# A helical minibinder against the benzoate 1,2-dioxygenase small subunit

The site on the small subunit of benzoate 1,2-dioxygenase from Nitrobacteraceae posed a mixed chemical problem. Its loops and strands set nonpolar side chains among hydroxyls, carboxylates and backbone polar groups, beside a charged helix. A binder had to cover the oily surface without stranding the polar groups. All structures and outcomes here were computed, not measured.

Target sequence: MPDAAPLNHRSASLHDHAEVERLLFVEAHLLDDKAWDAWAELYRADAVFWVPSWLNEYDLVTDPDTQISFIYHTSRAQLQERIGRIQSRKSITALPLPRTLHVITNTVLSERDESFVEARSSWTTHVFDPRTRRQHLHFGVYEHTLVRSPEGYRIARKKIVIMNDCIPTVVDFYSI

Starting 71-residue binder: GESLRERIRRMEQEVDDFMDKYGDFDFDDPFRMFELYRELHKLFKGLTPEEARELLREFKQFLRERYGIDN

Predicted starting complex, target first:
Amino acid sequence: MPDAAPLNHRSASLHDHAEVERLLFVEAHLLDDKAWDAWAELYRADAVFWVPSWLNEYDLVTDPDTQISFIYHTSRAQLQERIGRIQSRKSITALPLPRTLHVITNTVLSERDESFVEARSSWTTHVFDPRTRRQHLHFGVYEHTLVRSPEGYRIARKKIVIMNDCIPTVVDFYSI
Amino acid sequence: GESLRERIRRMEQEVDDFMDKYGDFDFDDPFRMFELYRELHKLFKGLTPEEARELLREFKQFLRERYGIDN
């Protein structure tokens, strides 16, 4: 019988891949459930939420201080303010929000130190408008910076790259 | 060339023209916001970092004050 390779577990790793992926999956479920208050609580008070735009067919925005982003927030309070605006618009229009399904895959970790870990993942969000019965999707890459706490990980920074940025439909935090 | 003040005016006009054409922002046609942003990026071409920061500040302020939009 040939020697079996040992399970390639990095027991000396500073961060557990399964624990990190659990946070990403919880975030996705909260967004799909429209549990936006709980979703925002995953973020640190000083968290960055960044959705860069594309400068052209080749280049992504790289500096949110000198280039236009689709969304750039530097605090959880700004996310909560955005949530409030969307909730007010929904109440006024009485129109149903789209149904969303986030799929997160291909998570790869890059460790910074004992406190911070970077997670790069692929995402696809399926979107269905129950009013018009039309459907579409967005897809791209997430970059999360997560910080360790006694209660688990919190999001210090989320960058969302939207690869199909020319889709004719509503695009906001809950569908990307 | 074109002064920063002239670029700010062009940015404001591009945003106003876009918003006039598409009325109230709603769920049915946000796609054009992506197209607006691509046109606006052209206004940043050739600016120094200090000028770009000021144009971006003016853009965000204009959206917030005139349209109630946080970028």
């Amino acid at each position: 019988m040939p020697d079996a390779a040992p399970l390639n577990h990095r027991s000396a790793s500073l961060h557990d891949h399964a624990e990190v992926e659990r946070l990403l999956f919880v975030e996705a479920h909260l967004l799909d459930d429209k549990a936006w208050d709980a979703w925002a609580e995953l973020y640190r008070a000083d968290a960055v939420f960044w959705v860069p735009s594309w400068l052209n067919e080749y280049d992504l925005v790289t500096d949110p201080d000198t280039q236009i982003s689709f969304i750039y927030h530097t605090s959880r309070a700004q996310l909560q303010e955005r949530i409030g605006r969307i909730q007010s618009r929904k109440s006024i229009t009485a129109l149903p929000l789209p149904r969303t399904l986030h799929v997160i895959t291909n998570t790869v970790l890059s460790e910074r130190d004992e406190s911070f870990v970077e997670a790069r993942s692929s995402w696809t969000t399926h979107v269905f408008d129950p009013r018009t019965r039309r459907q579409h999707l967005h897809f791209g890459v997430y970059e999360h910076t997560l910080v360790r706490s006694p209660e688990g990980y919190r999001i210090a920074r989320k960058k969302i790259v939207i690869m199909n940025d020319c889709i004719p439909t509503v695009v906001d935090f809950y569908s990307i | 060339g074109e002064s920063l003040r002239e670029r700010i005016r062009r940015m404001e006009q591009e945003v106003d023209d876009f918003m006039d054409k598409y009325g109230d922002f709603d769920f049915d046609d946000p796609f054009r916001m992506f197209e607006l942003y691509r046109e606006l990026h052209k206004l940043f071409k050739g600016l120094t970092p200090e000028e770009a920061r000021e144009l971006l500040r003016e853009f965000k302020q204009f959206l917030r004050e005139r349209y109630g939009i946080d970028n």

Each mutant was built on the baseline, the best design up to that point, and compared with it.

## Helices 2 and 3 and the C-terminal tail

The first mutant, H to N at position 41 with P to Y at position 49, was predicted to be favorable for binding. In binder helix 2, N41 gave up the histidine's hydrogen bond to target S53 for one to the backbone of target I68, and still packed against target L55 and I68. In helix 3, Y49 rested on target T66, which proline had only grazed. Either the well-placed amide or the broader side chain may have helped. This mutant became the baseline.

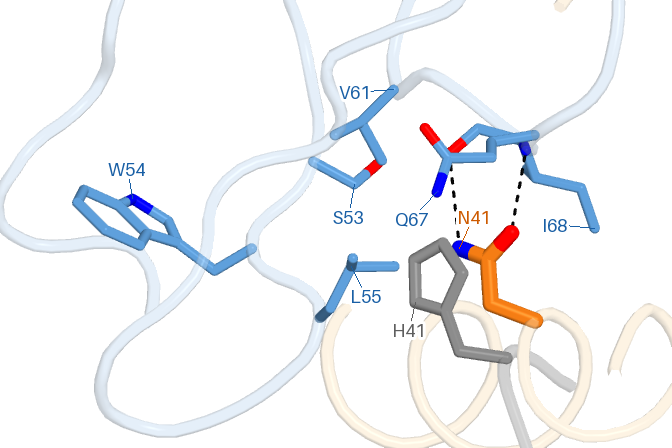
H to N at position 41 near target S53, L55 and I68, with the old side chain gray, the new one orange and target residues blue. Each close-up shows one of several predicted models, with close polar atoms joined by dashes; the text counts only contacts that most of the models share.

P to F at position 30 with F to P at position 59 rendered the binder far less potent in the prediction. The pose shifted, and F30 lay on target D165, V170 and V171 instead of I167, P168 and T169. P59 lost the phenylalanine's contact with target I68, as did binder L40. Proline lacks a backbone amide hydrogen and may have disrupted helix 3, though the two mutations were not separated. Neither was kept.

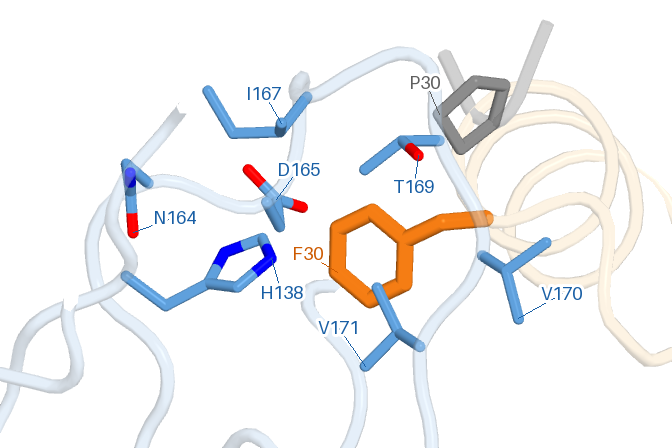
P to F at position 30 near target D165, I167, T169, V170 and V171.

R to V at position 64 with N to Y at position 71 neither helped nor hurt modelled binding. V64 dropped a marginal contact with target E81. At the binder's terminus, Y71 kept a hydrogen bond to the backbone of target S69, lost that to target F70 and packed on target I68. The new packing may have offset the losses. The baseline stood.

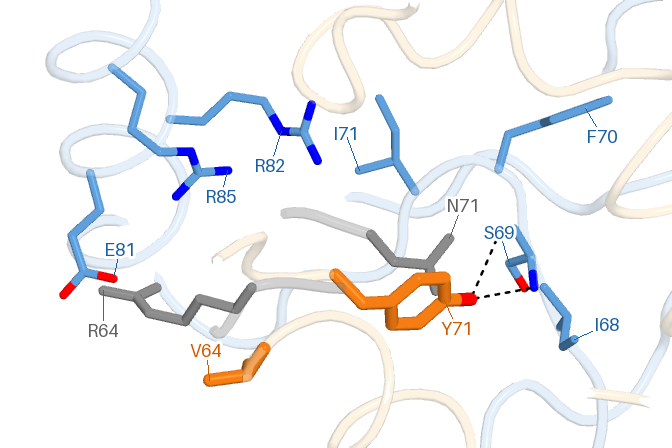
N to Y at position 71 and R to V at position 64, with target I68, S69, F70 and E81.

Predicted affinity was compromised by P to A at position 30 with R to D at position 38. Proline had covered target I167 through T169, whereas A30 only brushed target V171. Arginine had lain along target L55 and N56, whereas D38 scarcely reached target W54. Both smaller side chains covered less of the target, a plausible cause, and both were discarded.

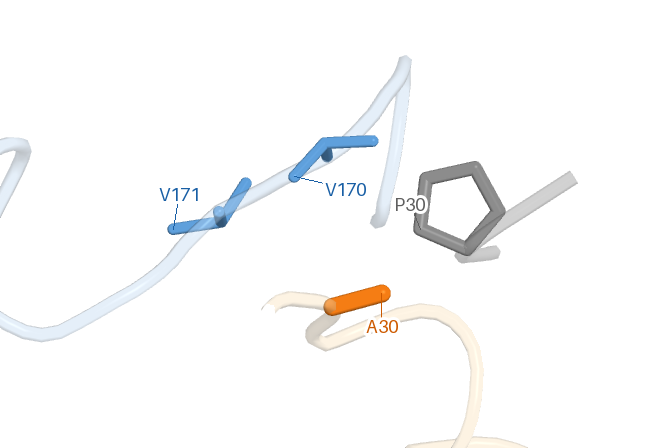
P to A at position 30 near target V170 and V171, with the old binder superposed on the new pose.

The mutant with L to Y at position 56 and N to Q at position 71 showed a predicted affinity loss. Y56, in helix 3, met the same target residues as leucine: D65, Q67 and I68. Q71 retained the hydrogen bond to the target backbone at S69 but not at F70. The ring may have fitted less well, or the longer amide may have been poorly positioned. The mutant was set aside.

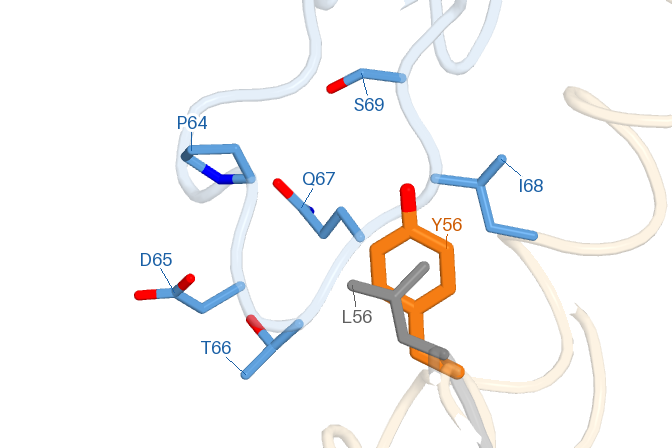
L to Y at position 56 beside target D65, Q67 and I68.

Expected binding after Y to K at position 49 and R to E at position 64 was about the same. K49 packed on target T66 as tyrosine had, suggesting that this contact did not require a ring. E64 made no lasting target contact, while binder D70 gained a salt bridge to target R82. The baseline was retained.

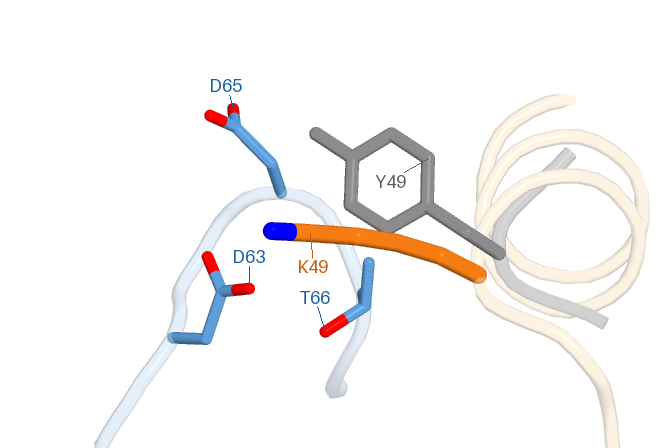
Y to K at position 49 near target D63, D65 and T66.

## The approach to helix 2 and its neighbors

D to S at position 29, F to S at position 31 and D to V at position 70 were together predicted to be favorable. S29, in the loop before helix 2, just reached target V170. S31 exchanged the phenylalanine's packing on target C166 for light contact with target I167 through T169. V70 lost the salt bridge to target R85 but still packed against it and kept a backbone hydrogen bond to target R82. Binder F34 gained contact with target I162 and V171, so removing bulk nearby may have let helix 2 settle. No single mutation could be credited, and all three entered the baseline.

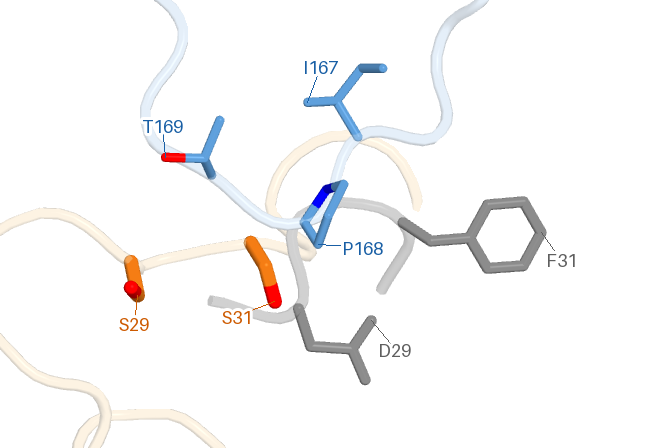
F to S at position 31 and D to S at position 29 near target I167, P168 and T169, with the old binder superposed on the new pose.

D to T at position 28, S to R at position 29 and F to Y at position 59 made the binder less potent by prediction. T28 grazed target V170, and R29 grazed target P168 rather than V170. Y59 still packed on target I68. The contacts did not explain the decline, although a hydroxyl beside a nonpolar partner can be costly to bury. None was carried forward.

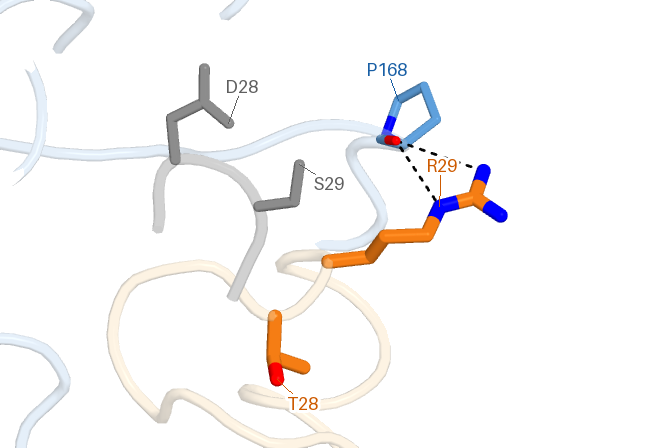
D to T at position 28 and S to R at position 29 near target P168, with the old binder superposed on the new pose.

Binding was modelled for M to E at position 33 with Y to I at position 37, which neither helped nor hurt. In helix 2, E33 packed on target F70, which methionine had only skimmed, and I37 preserved the tyrosine's contacts with target I68 and F70. An aliphatic side chain apparently sufficed here. Binder F27 also reached target L97, and binder V70 reached target H73 and E81, without net benefit. The baseline stayed.

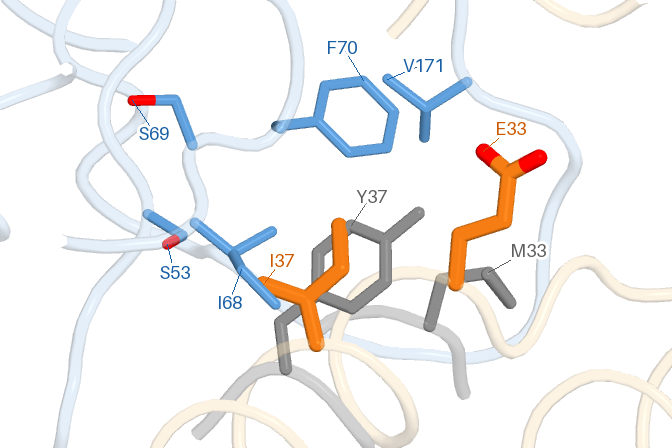
Y to I at position 37 and M to E at position 33 near target I68, S69 and F70.

Predicted affinity was essentially unaltered by R to K at position 7 with F to L at position 27. Neither the helix 1 position nor the loop position engaged the target steadily, before or after. Binder S31 gained packing on target I167 and binder N71 a backbone hydrogen bond with target Y72, but the mutant was not adopted.

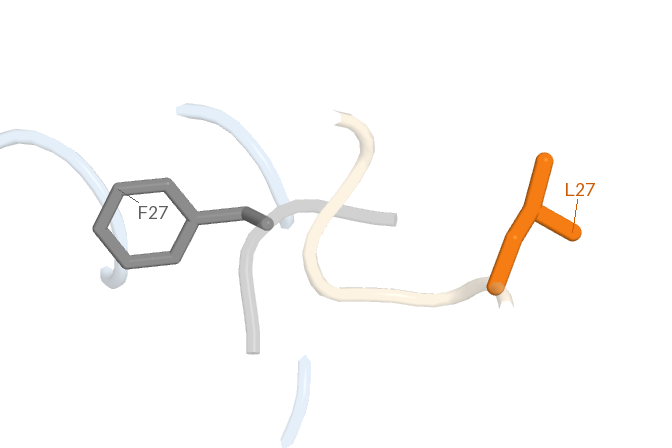
F to L at position 27, with the old binder superposed on the new pose and no target residue close enough to draw.

F to I at position 34 with N to F at position 71 gave a predicted loss of affinity. F34 had spanned target F70, I162, D165 and V171, while I34 reached only F70 and I167. F71 packed on target I68 but lost the hydrogen bond to the target S69 backbone, and binder V70 lost its bond to target R82. Thinner coverage of this patch, a looser tail, or both could have been responsible. Neither mutation was kept.

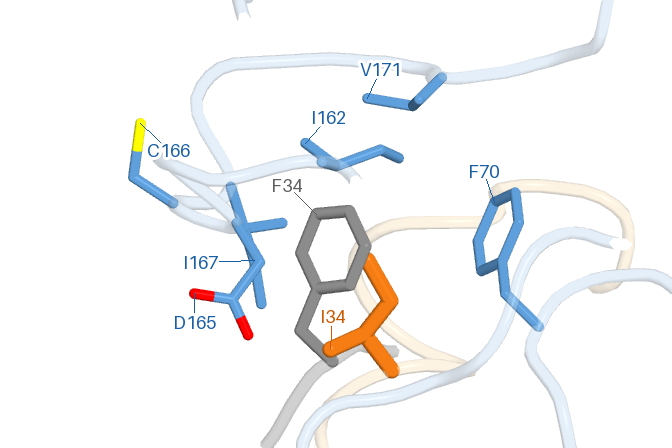
F to I at position 34 among target F70, I162, D165, I167 and V171.

Computed binding was weaker after F to Y at position 27, F to Y at position 44 and N to Q at position 71. Y27 remained off the target, Y44 kept the packing on target T66 and I68, and Q71 kept the bond to the target S69 backbone. The contacts therefore offered no explanation. Glutamine at 71 had again accompanied a decline, though never alone. The baseline was unchanged.

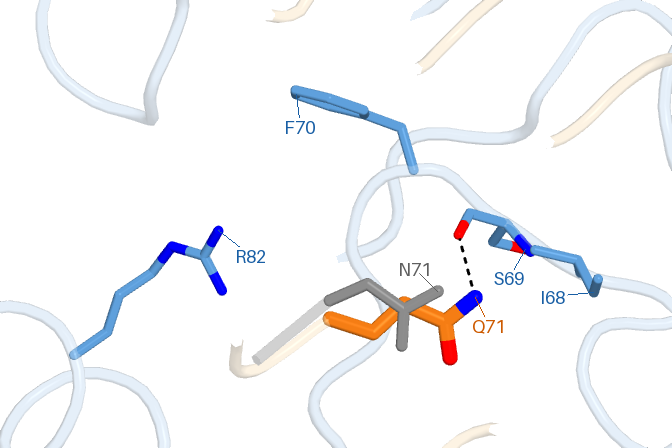
N to Q at position 71 near target I68, S69, F70 and R82.

F to H at position 27 with F to Y at position 59 was predicted to be unfavorable. H27 made no steady contact, and Y59 stayed on target I68. Binder V70 gained a backbone hydrogen bond to target R85, but binder F34 lost target I162 and V171. Both mutants carrying Y59 had fared worse, hinting that its hydroxyl was unwelcome. This pair was also dropped.

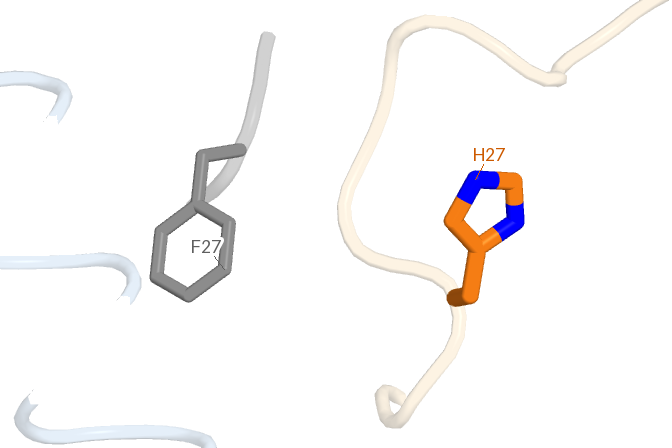
F to H at position 27, with the old binder superposed on the new pose and no target residue near enough to show.

## Along helix 2 and out to helix 1

P to H at position 30 with F to Q at position 34 rendered the binder more potent in the model. Proline had rested on target V170. H30 instead took over the patch formerly covered by F34 (target F70, I162, D165 and V171), added target I167 and formed a backbone-to-backbone hydrogen bond with target T169. Q34 hydrogen-bonded to target S53. Binder S29 also gained packing on target P168 and T169, and binder S31 on target C166. The mutations seemed complementary, with a polar ring suiting the partly acidic patch and an amide serving the serine. The pair became the baseline.

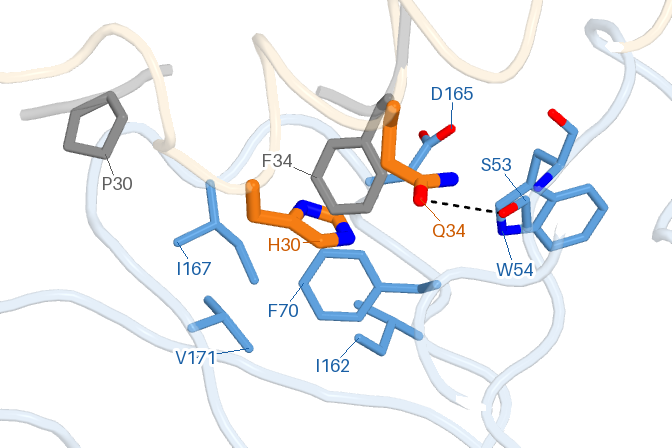
P to H at position 30 and F to Q at position 34 with target S53, F70, I162, D165, I167 and V171, the old binder superposed on the new pose.

M to F at position 33 with Y to W at position 37 hurt predicted binding. F33 lost the methionine's faint contact with target F70, and W37 kept target I68 and F70 but not S69. Binder S31 and Q34 gained contacts, but binder H30 lost target F70 and binder S29 lost target P168 and T169. The larger rings may have unseated the start of helix 2. They were not retained.

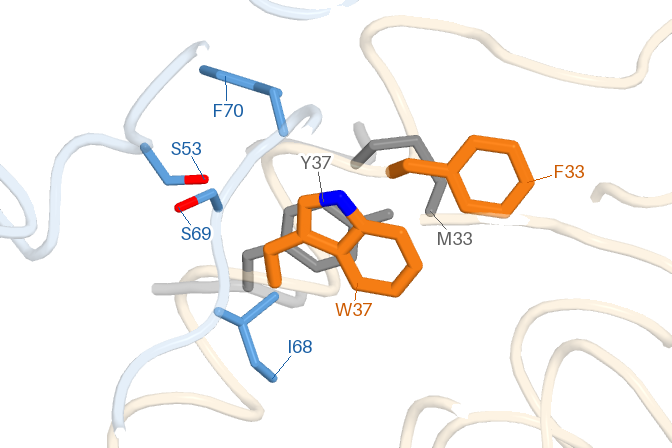
Y to W at position 37 and M to F at position 33 near target S53, I68, S69 and F70.

R to E at position 5 with R to E at position 10 left expected affinity about unaltered. Both sat in helix 1 without steady target contact in either form, which probably explained why reversing their charges mattered little. The baseline stood.

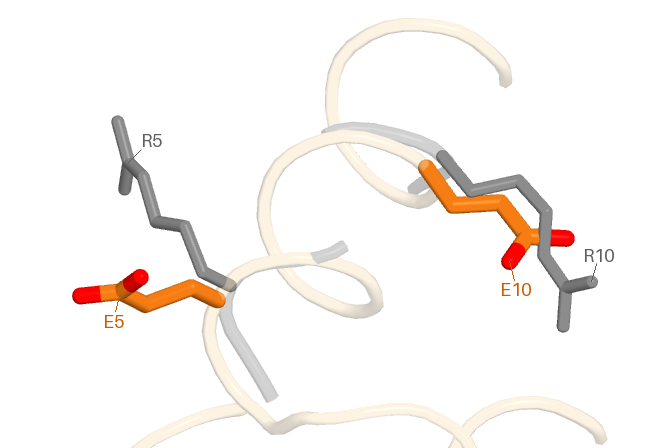
R to E at positions 5 and 10, with no target residue close enough to draw.

## The interface as a whole

The best design was the baseline carrying S29, H30, S31, Q34, N41, Y49 and V70. It was predicted to bind far better than the starting binder, with a confidently modelled interface.

Final binder: GESLRERIRRMEQEVDDFMDKYGDFDFDSHSRMQELYRELNKLFKGLTYEEARELLREFKQFLRERYGIVN

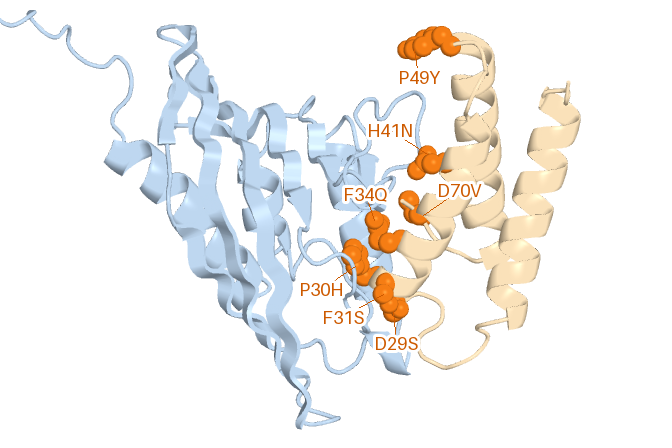
The final complex, with the target pale blue, the binder pale orange and side chains that differ from the start as orange spheres.

The predictions favored a largely nonpolar cradle around target T66 and I68, built from binder Y37, L40, F44, A52, L56 and F59, with N41 bonding to the target backbone. They also favored a ring over target F70, I162, D165 and V171, best supplied by binder H30 when Q34 engaged target S53. Small serines at binder positions 29 and 31 fitted along target C166 through T169, with S31 hydrogen-bonding to target I167. Binder R38 lay on target L55. In the tail, binder V70 and N71 held target R82, R85 and S69 without needing an acid at position 70.

Helix 1 appeared tolerant, as did lysine at binder position 49 and isoleucine at 37. The predictions argued against proline or tyrosine at 59, tyrosine at 44 or 56, glutamine or phenylalanine at 71, and added bulk at 33 and 37. They likewise disfavored shrinking 30 and 38, or shrinking 34 without another ring to cover its patch. Because every mutant combined mutations, these preferences remained inferences about individual positions.